The surface covered by the binder consisted of an exposed strand edge, a neighboring helix with a largely nonpolar face, and loops carrying charged residues. It belonged to the target, UPF0102 protein GOARA_063_01560 from Mycobacteriales. All structures and binding outcomes here were computed, not measured.

Target sequence: MPGTVADADPSSWSSTMSGMGETRQQIGALGEDIAVDYLTTLGWRVCARNWRTRYGELDVIAREPNPSGLADNLVIVEVKTRRDGAVYDDPVAAVTGDKLARMAKLAWMWIAERREDDSLDYFDALRFDVISIRLDGRRGAPILRHHRGLVE

Starting minibinder, 71 residues: MRLTEEEEERFEKLAEEIMDYLEKNGKKNIIIFIEGKSFSPEELKKLAEKKNVVVVDENSDLKEVLEELEQ

A model of the two together, with the target as the first chain:
């Protein structure tokens, strides 16, 4: 498959070739859909997906019910999707210190925007989670793992 | 917090066996692995009510999981 992510004319490509080789973007999108469905099943409210700035992107921004607190928790969820990966690969370790710092900067930018337009609901805590998803193709069941809390 | 390496190996083996069962029986479930006591009873209930999900944790036993799937 071509190495460029932004082929200008995908409609001219055979659907057979696109269907035979899932791109990294297609795999990531499927994984994110699974993750969001899981979160909404838990009663979380998804505030944003693929929130983009010139500094990077946050995969999922969501509100986790917090019955023991005053409100909910604001949670930034990184979604890691893989095919044929070993479960022993630690998806939390794959979030480097530089990546985590960028996620935190982006989270505060998101917060600041909502504060500027008076649309930020109170939240009890800010937390960073990872959801890892292994897709074993069409024959196997996807495996979802939810790692709550990446940082102190 | 995080699972030990031994616990991770056990979960991988369990997940593979569940996947084999689902494939052999034509079932289309998602396997959700939860870490210990981090999920509330309310969250576990919501997951259990979802029909296309198999929930496992560090205490799960293969026989018990398969028995639930057969019901």
């Amino acid at each position: 498959m071509p190495g460029t992510v932004a082929d200008a004319d995908p409609s001219s490509w055979s659907s057979t070739m696109s269907g035979m080789g899932e791109t990294r973007q297609q795999i990531g999108a499927l994984g994110e859909d699974i993750a969001v469905d899981y979160l909404t099943t838990l009663g979380w409210r998804v505030c944003a997906r693929n929130w983009r700035t010139r500094y990077g992107e946050l995969d999922v921004i969501a509100r986790e019910p917090n019955p023991s607190g005053l409100a909910d928790n604001l949670v930034i969820v990184e979604v890691k999707t893989r095919r044929d990966g070993a479960v022993y690969d630690d998806p939390v370790a794959a979030v480097t210190g530089d990546k985590l710092a960028r996620m935190a900067k982006l989270a505060w930018m998101w917060i600041a925007e909502r504060r500027e337009d008076d649309s930020l609901d109170y939240f009890d805590a800010l937390r960073f989670d990872v959801i890892s998803i292994r897709l074993d193709g069409r024959r196997g069941a996807p495996i979802l793992r939810h790692h709550r809390g990446l940082v102190e | 917090m995080r699972l030990t390496e031994e616990e991770e190996e056990r979960f991988e083996k369990l997940a593979e066996e569940i996947m084999d069962y689902l494939e052999k029986n034509g079932k289309k479930n998602i396997i959700i692995f939860i870490e210990g006591k981090s999920f509330s009873p309310e969250e576990l209930k919501k997951l259990a009510e979802k029909k296309n999900v198999v929930v496992v944790d560090e205490n799960s036993d293969l026989k018990e999981v398969l028995e639930e799937l057969e019901q």

Binder residues 30 to 33 formed a strand alongside target residues 142 to 145, flanked by contacts from the binder's first two helices. Each variant introduced swaps into the running best, initially this starting design, and only predicted improvements were carried forward.

## Variant 1: Arg2Phe + Ile32Met

Binder Arg2 formed a salt bridge with target Asp90 and touched Val92, while strand residue Ile32 lay against target Tyr38 and Leu144. When the swaps were introduced, predicted binding was greatly weakened. The nonpolar contacts survived, but the salt bridge did not. Its loss may have mattered, as may methionine's greater flexibility.

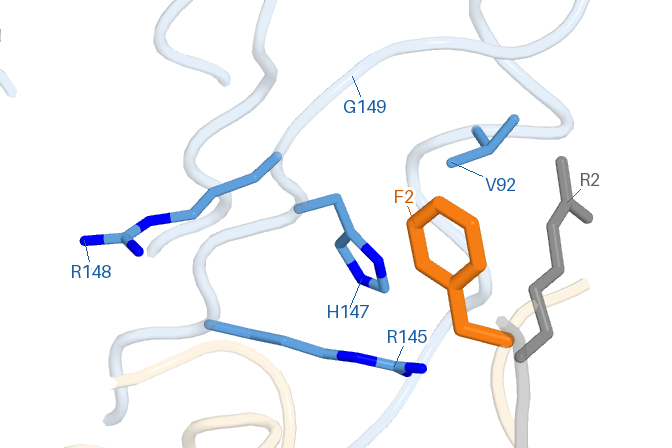
Arg2Phe near target Val92 and Arg145, with the old binder laid onto the new pose, the old side chain gray, the new one orange and target residues blue. Dashes in these pictures mark polar contacts in a single prediction; the text follows the consensus of the predictions, so the two can differ.

## Variant 2: Glu12Ile + Ile31Leu

In the first helix, Glu12 paired with target Arg134 and touched Val87; strand residue Ile31 rested against target Ala141 and Ile143. Set against the running best, this variant was a weaker predicted binder. Ile12 only grazed target Tyr88, and Leu31 kept its backbone hydrogen bonds but left Ala141. Either loss could have outweighed a new backbone bond between binder Phe33 and target His146.

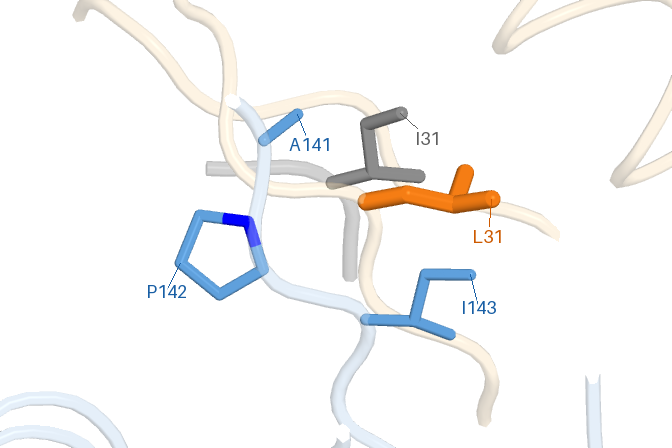
Ile31Leu beside target Ala141, Pro142 and Ile143.

## Variant 3: Leu3Ile + Met19Tyr

Loop residue Leu3 scarcely reached target Arg145, while Met19, in the first helix, covered target Ala141 and Ile143. This pair was worth a look because it impaired modelled binding. Ile3 met target Tyr88, and Tyr19 added contacts with target Asp136 and Arg139 and a hydrogen bond to the Ala141 backbone, though binder Arg2 left target Val92. These contacts did not readily explain the decline.

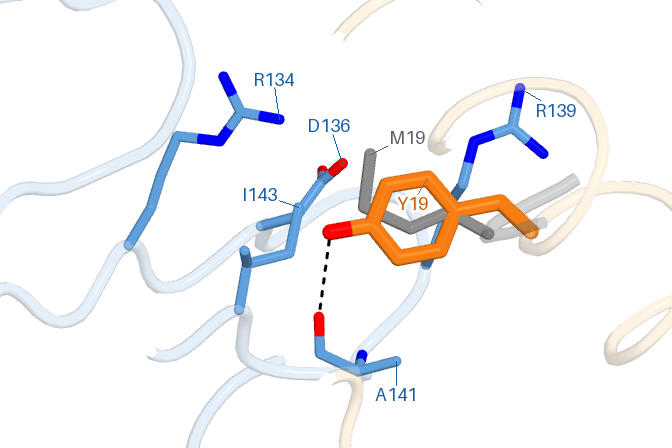
Met19Tyr among target Asp136, Arg139, Ala141 and Ile143.

## Variant 4: Phe39Tyr

Phe39, in a binder loop, nestled against target Tyr38, Leu42 and Arg148. After the swap, the binder was predicted to hold on more tightly, and it became the running best. Tyr39 gave up Leu42 but hydrogen-bonded to target Tyr38, while binder Ile30 gained target Ile34. The added hydroxyl probably anchored the ring, offsetting contacts lost by binder Arg2 and Ser38.

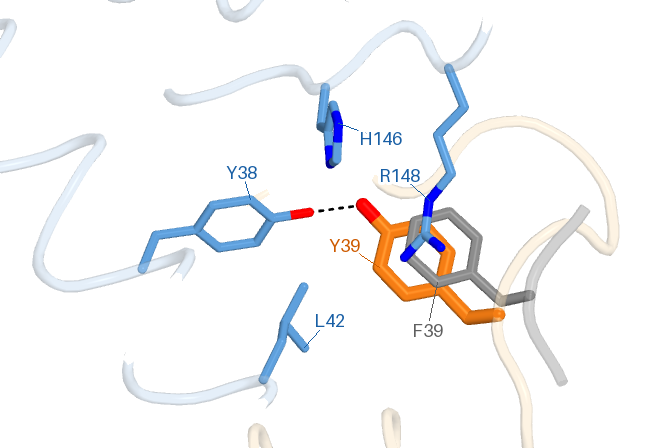
Phe39Tyr with target Tyr38, Leu42, His146 and Arg148.

## Variant 5: Tyr39Phe + Glu68Asp

Tyr39 held its hydrogen bond to target Tyr38, whereas Glu68, in the third helix, had no lasting target contact. Introduced together, the swaps impaired predicted binding. Phe39 regained target Leu42 but lost the bond, and Asp68 stayed uninvolved. Given variant 4, the missing hydroxyl was the likely cause.

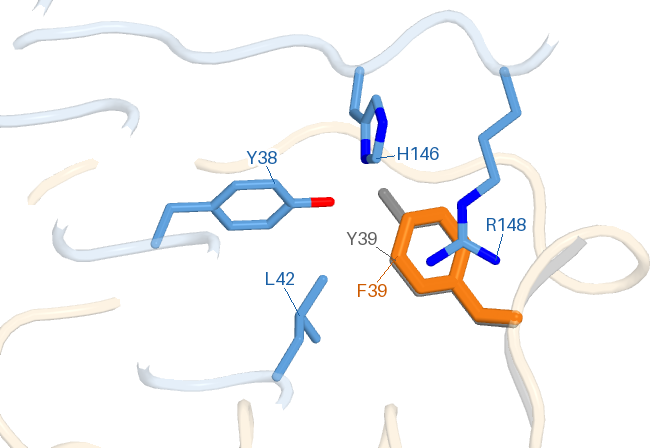
Tyr39Phe with target Tyr38, Leu42, His146 and Arg148.

## Variant 6: Met19Leu + Tyr39Phe

Met19 now lay across target Arg139, Ala141 and Ile143, and Tyr39 engaged target Tyr38 and Arg148. By the model's reckoning, this variant was a weaker binder than the running best. The shorter, branched Leu19 only brushed the surface, and Phe39 lost both the hydrogen bond and Arg148. Removing the hydroxyl may have sufficed, so leucine's share was uncertain.

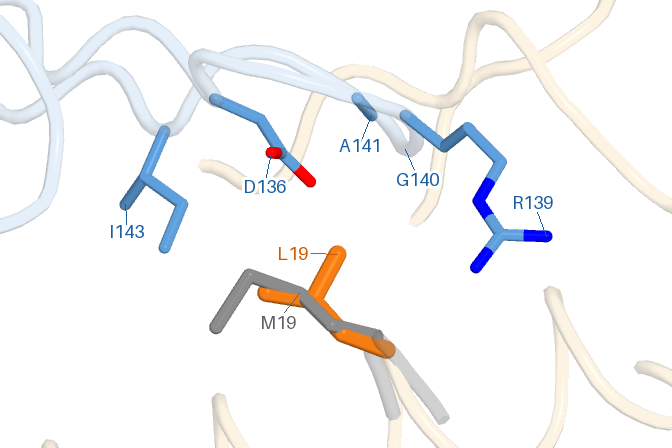
Met19Leu near target Arg139, Ala141 and Ile143.

## Variant 7: Leu3Lys + Glu12Leu

Leu3 skimmed target Arg145, and Glu12 formed a salt bridge with target Arg134. When these swaps entered the running best, computed binding was weakened. Lys3 placed a positive charge near Arg145, while Leu12 traded the bridge for contacts with target Val87 and Tyr88. Both repulsion and lost attraction were plausible causes.

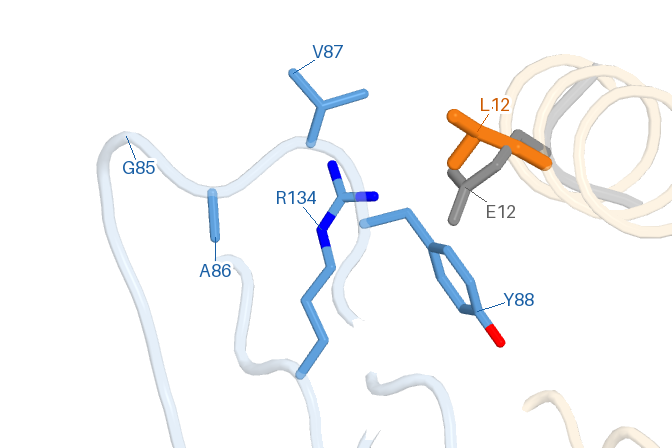
Glu12Leu near target Val87, Tyr88 and Arg134.

## Variant 8: Arg2His + Phe33Val

Arg2 paired with target Asp90; strand residue Phe33 leaned on target Arg145 and shared a backbone hydrogen bond with Leu144. Compared with the running best, the variant was a weaker binder in the model. His2 found no stable partner, and Val33 touched target Tyr38 and Leu144 but lost the backbone bond and Arg145. Poorer strand pairing or the missing salt bridge could have been responsible.

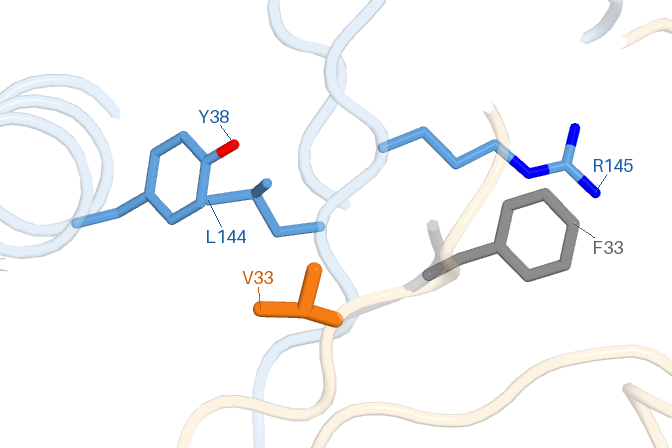
Phe33Val beside target Tyr38, Leu144 and Arg145.

## Variant 9: Glu9Val

Glu9, in the first helix, made only glancing contact with target Tyr88. The swap was instructive because it did not appreciably move predicted binding. Val9 had no persistent partner, suggesting a peripheral position. A hydrogen bond from binder Glu35 to target His147 also disappeared without evident cost.

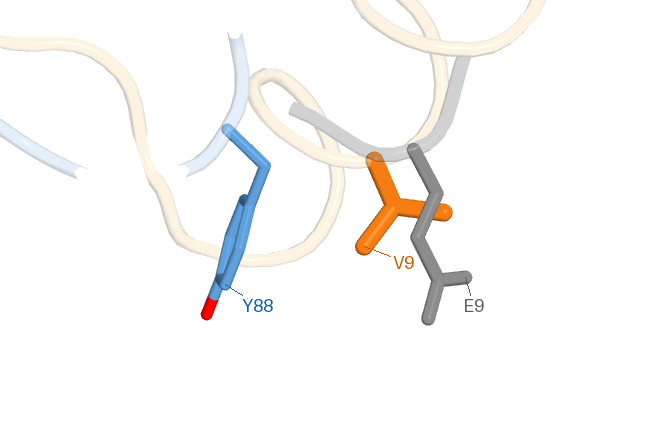
Glu9Val near target Tyr88.

## Variant 10: Glu23Gln + Lys51Gln

Glu23, in the first helix, just reached target Arg139, and loop residue Lys51 had no regular partner. After the swaps, the binder was expected to hold on about as tightly as the running best. Gln23 settled against Arg139 and Gln51 remained free, so neither original charge seemed essential.

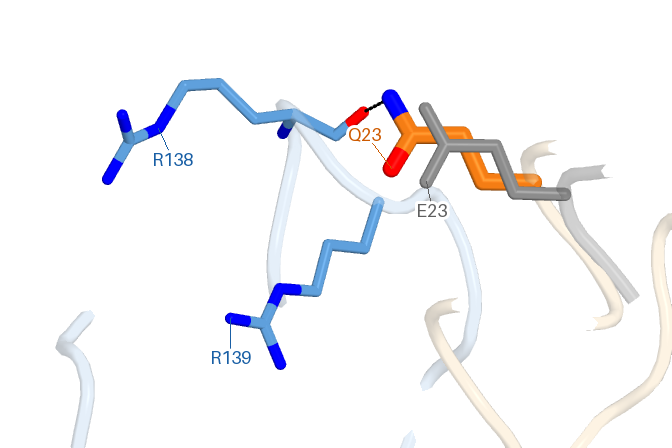
Glu23Gln near target Arg138 and Arg139.

## Variant 11: Glu12Tyr + Lys51Asn

Glu12 was paired with target Arg134, while Lys51 stood outside the interface. In this binder, the swaps impaired modelled binding. Tyr12 abandoned Arg134 to touch target Asp89 and hydrogen-bond to Arg145, and binder Arg2 lost target Asp90. With Asn51 still unengaged, the broken salt bridges offered the likeliest explanation.

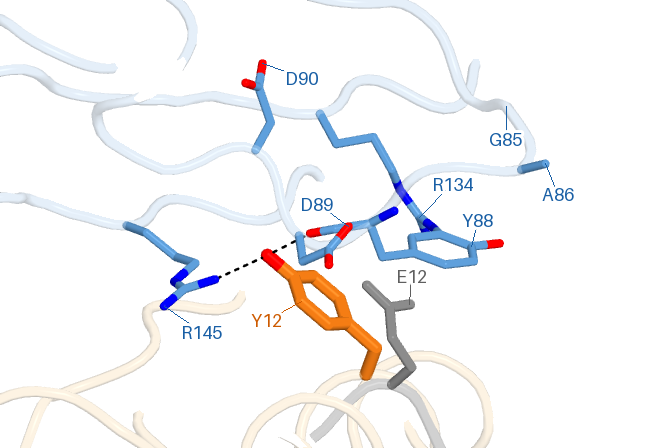
Glu12Tyr among target Asp89, Asp90, Arg134 and Arg145.

## Variant 12: Leu3Met + Asn52His

Of these loop residues, Leu3 grazed target Arg145 and Asn52 made no consistent contact. The model judged the variant a weaker binder than the running best. Met3 still only grazed Arg145, and His52 lightly met target Asp37. Such faint contacts left the result unexplained.

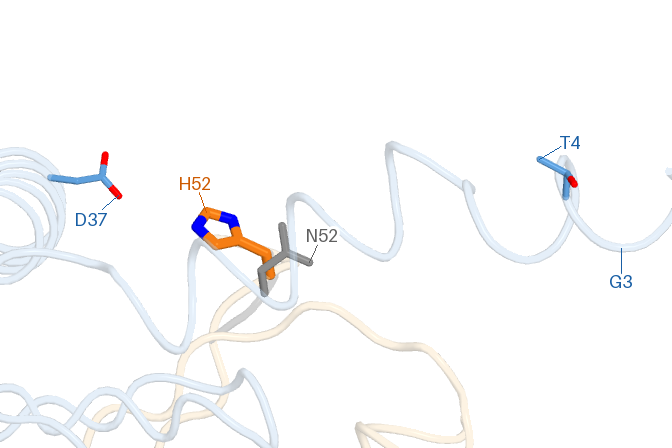
Asn52His near target Gly3, Thr4 and Asp37.

## Variant 13: Lys50Leu

Lys50, in the loop after the second helix, formed a salt bridge with target Asp37 and rested on Thr41. When leucine was introduced, predicted binding was weakened. Leu50 retained Thr41 but could not pair with Asp37. This lone swap suggested that the charge mattered, although contacts also shifted elsewhere, with binder Ile30 exchanging target Ile34 for Trp13.

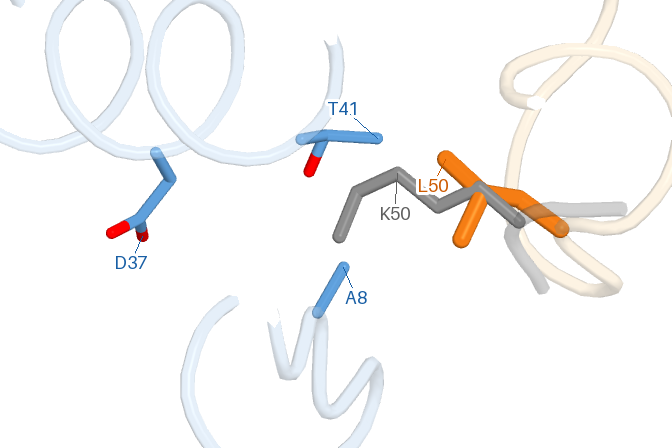
Lys50Leu near target Ala8, Asp37 and Thr41.

## Variant 14: Ile32Val + Lys46Arg

Ile32 touched target Tyr38 and Leu144; Lys46, in the second helix, lay against target Leu42 and hydrogen-bonded to its backbone. Set against the running best, the variant was predicted to be an equivalent binder. Val32 kept both partners, while Arg46 lost the bond but spread over target Thr41, Leu42 and Gly43. Both swaps preserved side-chain character, which probably explained the tolerance.

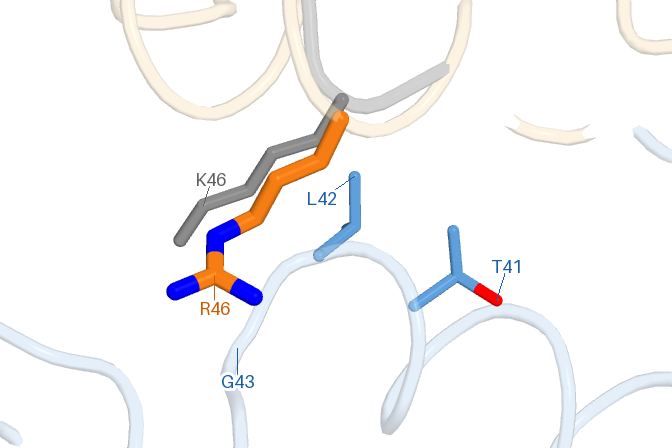
Lys46Arg beside target Thr41, Leu42 and Gly43.

## Variant 15: Met19Gln + Lys46Leu

Met19 covered target Arg139, Ala141 and Ile143, and Lys46 engaged target Leu42. The pair merited attention because it improved predicted binding, and both swaps were carried forward. Gln19 exchanged its packing for a hydrogen bond to the Ala141 backbone, while Leu46 kept only nonpolar contact with Leu42. An amide may have suited the target loop, or leucine its hydrophobic neighbor, but neither swap was tested alone.

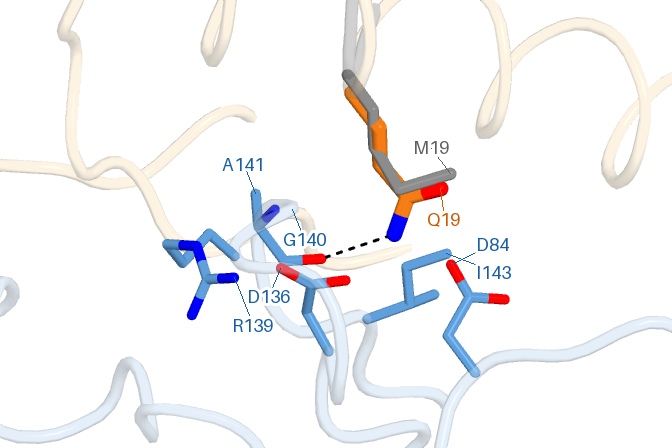
Met19Gln near target Arg139, Ala141 and Ile143.

## Variant 16: Gln19Leu + Tyr39Phe

Gln19 hydrogen-bonded to the backbone of target Ala141, and Tyr39 to target Tyr38. After the swaps, the modelled binder held on far more loosely than the running best. Leu19 touched target Arg139 and Ala141, and Phe39 touched target Tyr38 and Arg148, but both bonds were gone. Nonpolar contact apparently could not replace them.

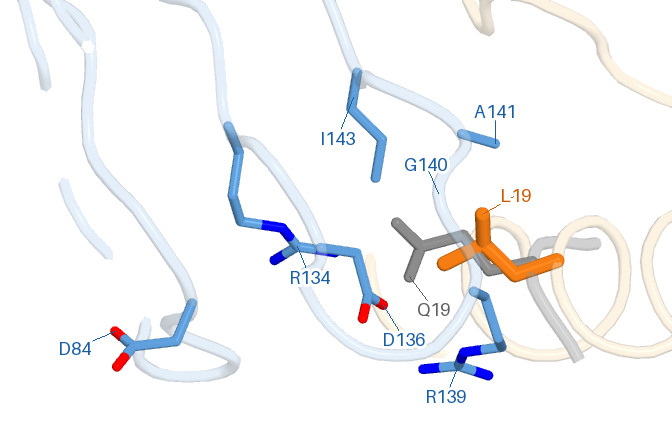
Gln19Leu near target Arg139, Gly140 and Ala141.

## Variant 17: Tyr39Leu

Besides bonding to target Tyr38, Tyr39 lay against target Arg148. Introduced alone, leucine impaired computed binding. Leu39 made only marginal contact with target Tyr38, Leu42 and Arg148, probably because it lacked both the ring's reach and the hydroxyl.

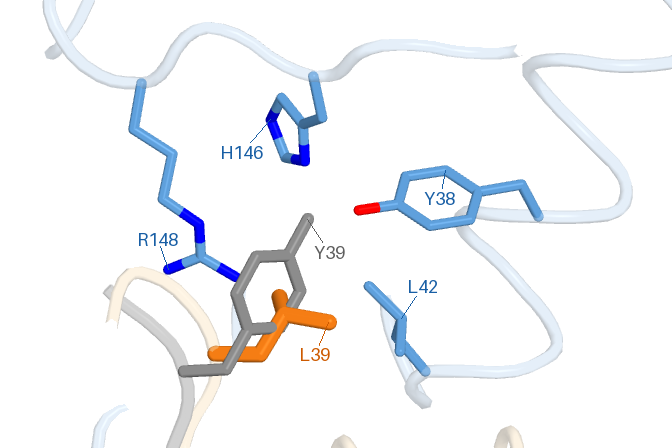
Tyr39Leu with target Tyr38, Leu42 and Arg148.

## Variant 18: Glu16Ala + Asn29Tyr

Glu16, in the first helix, had no sustained target contact, and loop residue Asn29 brushed target Ala141 and Pro142. By the model's reckoning, this variant was a stronger binder, and it became the running best. Ala16 and Tyr29 engaged the target no more than their predecessors, so contacts did not explain the gain. Alanine's preference for helices was one untested possibility.

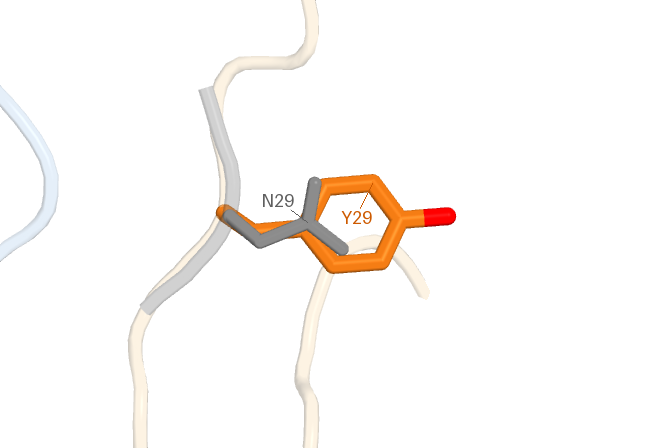
Asn29Tyr, with no target residue close enough to be drawn.

## Variant 19: Ile30Asp + Phe33Ala

On the binder strand, Ile30 sat against target Ile34 and Pro142, while Phe33 touched target Arg145 and bonded to the Leu144 backbone. When both were replaced, predicted binding was severely weakened. The pose shifted, both new residues hardly reached the target, and backbone bonds from binder position 33 to Leu144 and from binder Ile31 to Pro142 vanished. A charge at a nonpolar site, the loss of a large ring, or both probably loosened the strand.

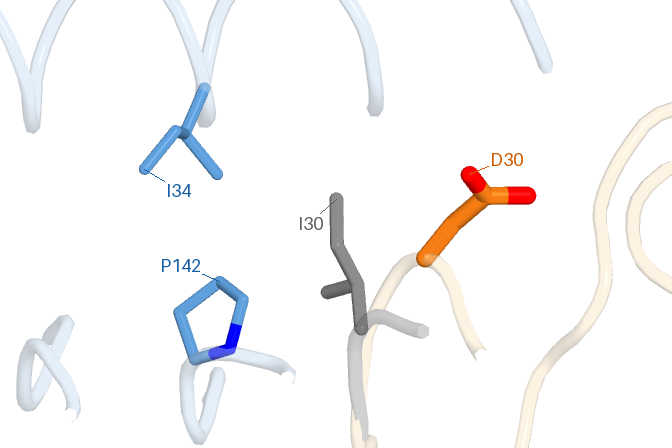
Ile30Asp near target Ile34 and Pro142.

## What this target wanted from a binder

The overall best was variant 18, carrying Glu16Ala + Met19Gln + Asn29Tyr + Phe39Tyr + Lys46Leu. It was predicted to bind far better than the start, with a confidently modelled interface.

Final sequence: MRLTEEEEERFEKLAAEIQDYLEKNGKKYIIIFIEGKSYSPEELKLLAEKKNVVVVDENSDLKEVLEELEQ

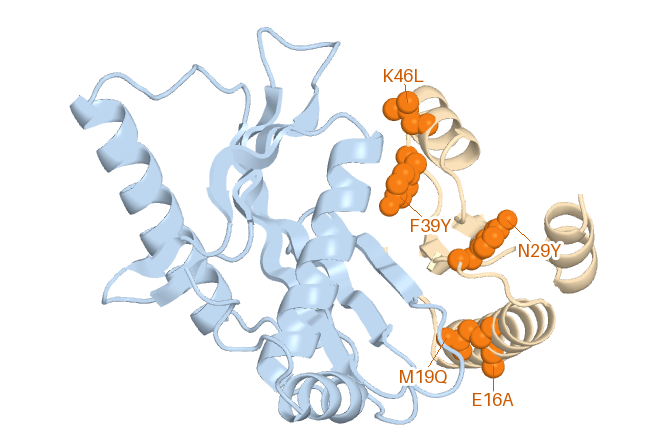
The final complex, with the target pale blue, the binder pale orange and side chains that differ from the start as orange spheres.

The predictions favored a hydrophobic binder strand, Ile30 through Phe33, paired with the backbone of target Pro142 and Leu144, with valine tolerated at position 32. The clearest side-chain preference was tyrosine at binder position 39, hydrogen-bonded to target Tyr38. Nearby, binder Leu46 and Leu47 covered target Leu42, while binder Gln19 bonded to the backbone of target Ala141. Gln19 and Leu46 were favored as a pair, as were Ala16 and Tyr29.

Around this core, the predictions favored complementary charges, notably binder Lys50 opposite target Asp37 and, on evidence from paired swaps, binder Glu12 opposite target Arg134. They disfavored variants that traded these salt bridges, or the hydrogen bond at position 39, for nonpolar contact, put a positive charge beside target Arg145, or stripped the strand's ends of their large hydrophobic side chains.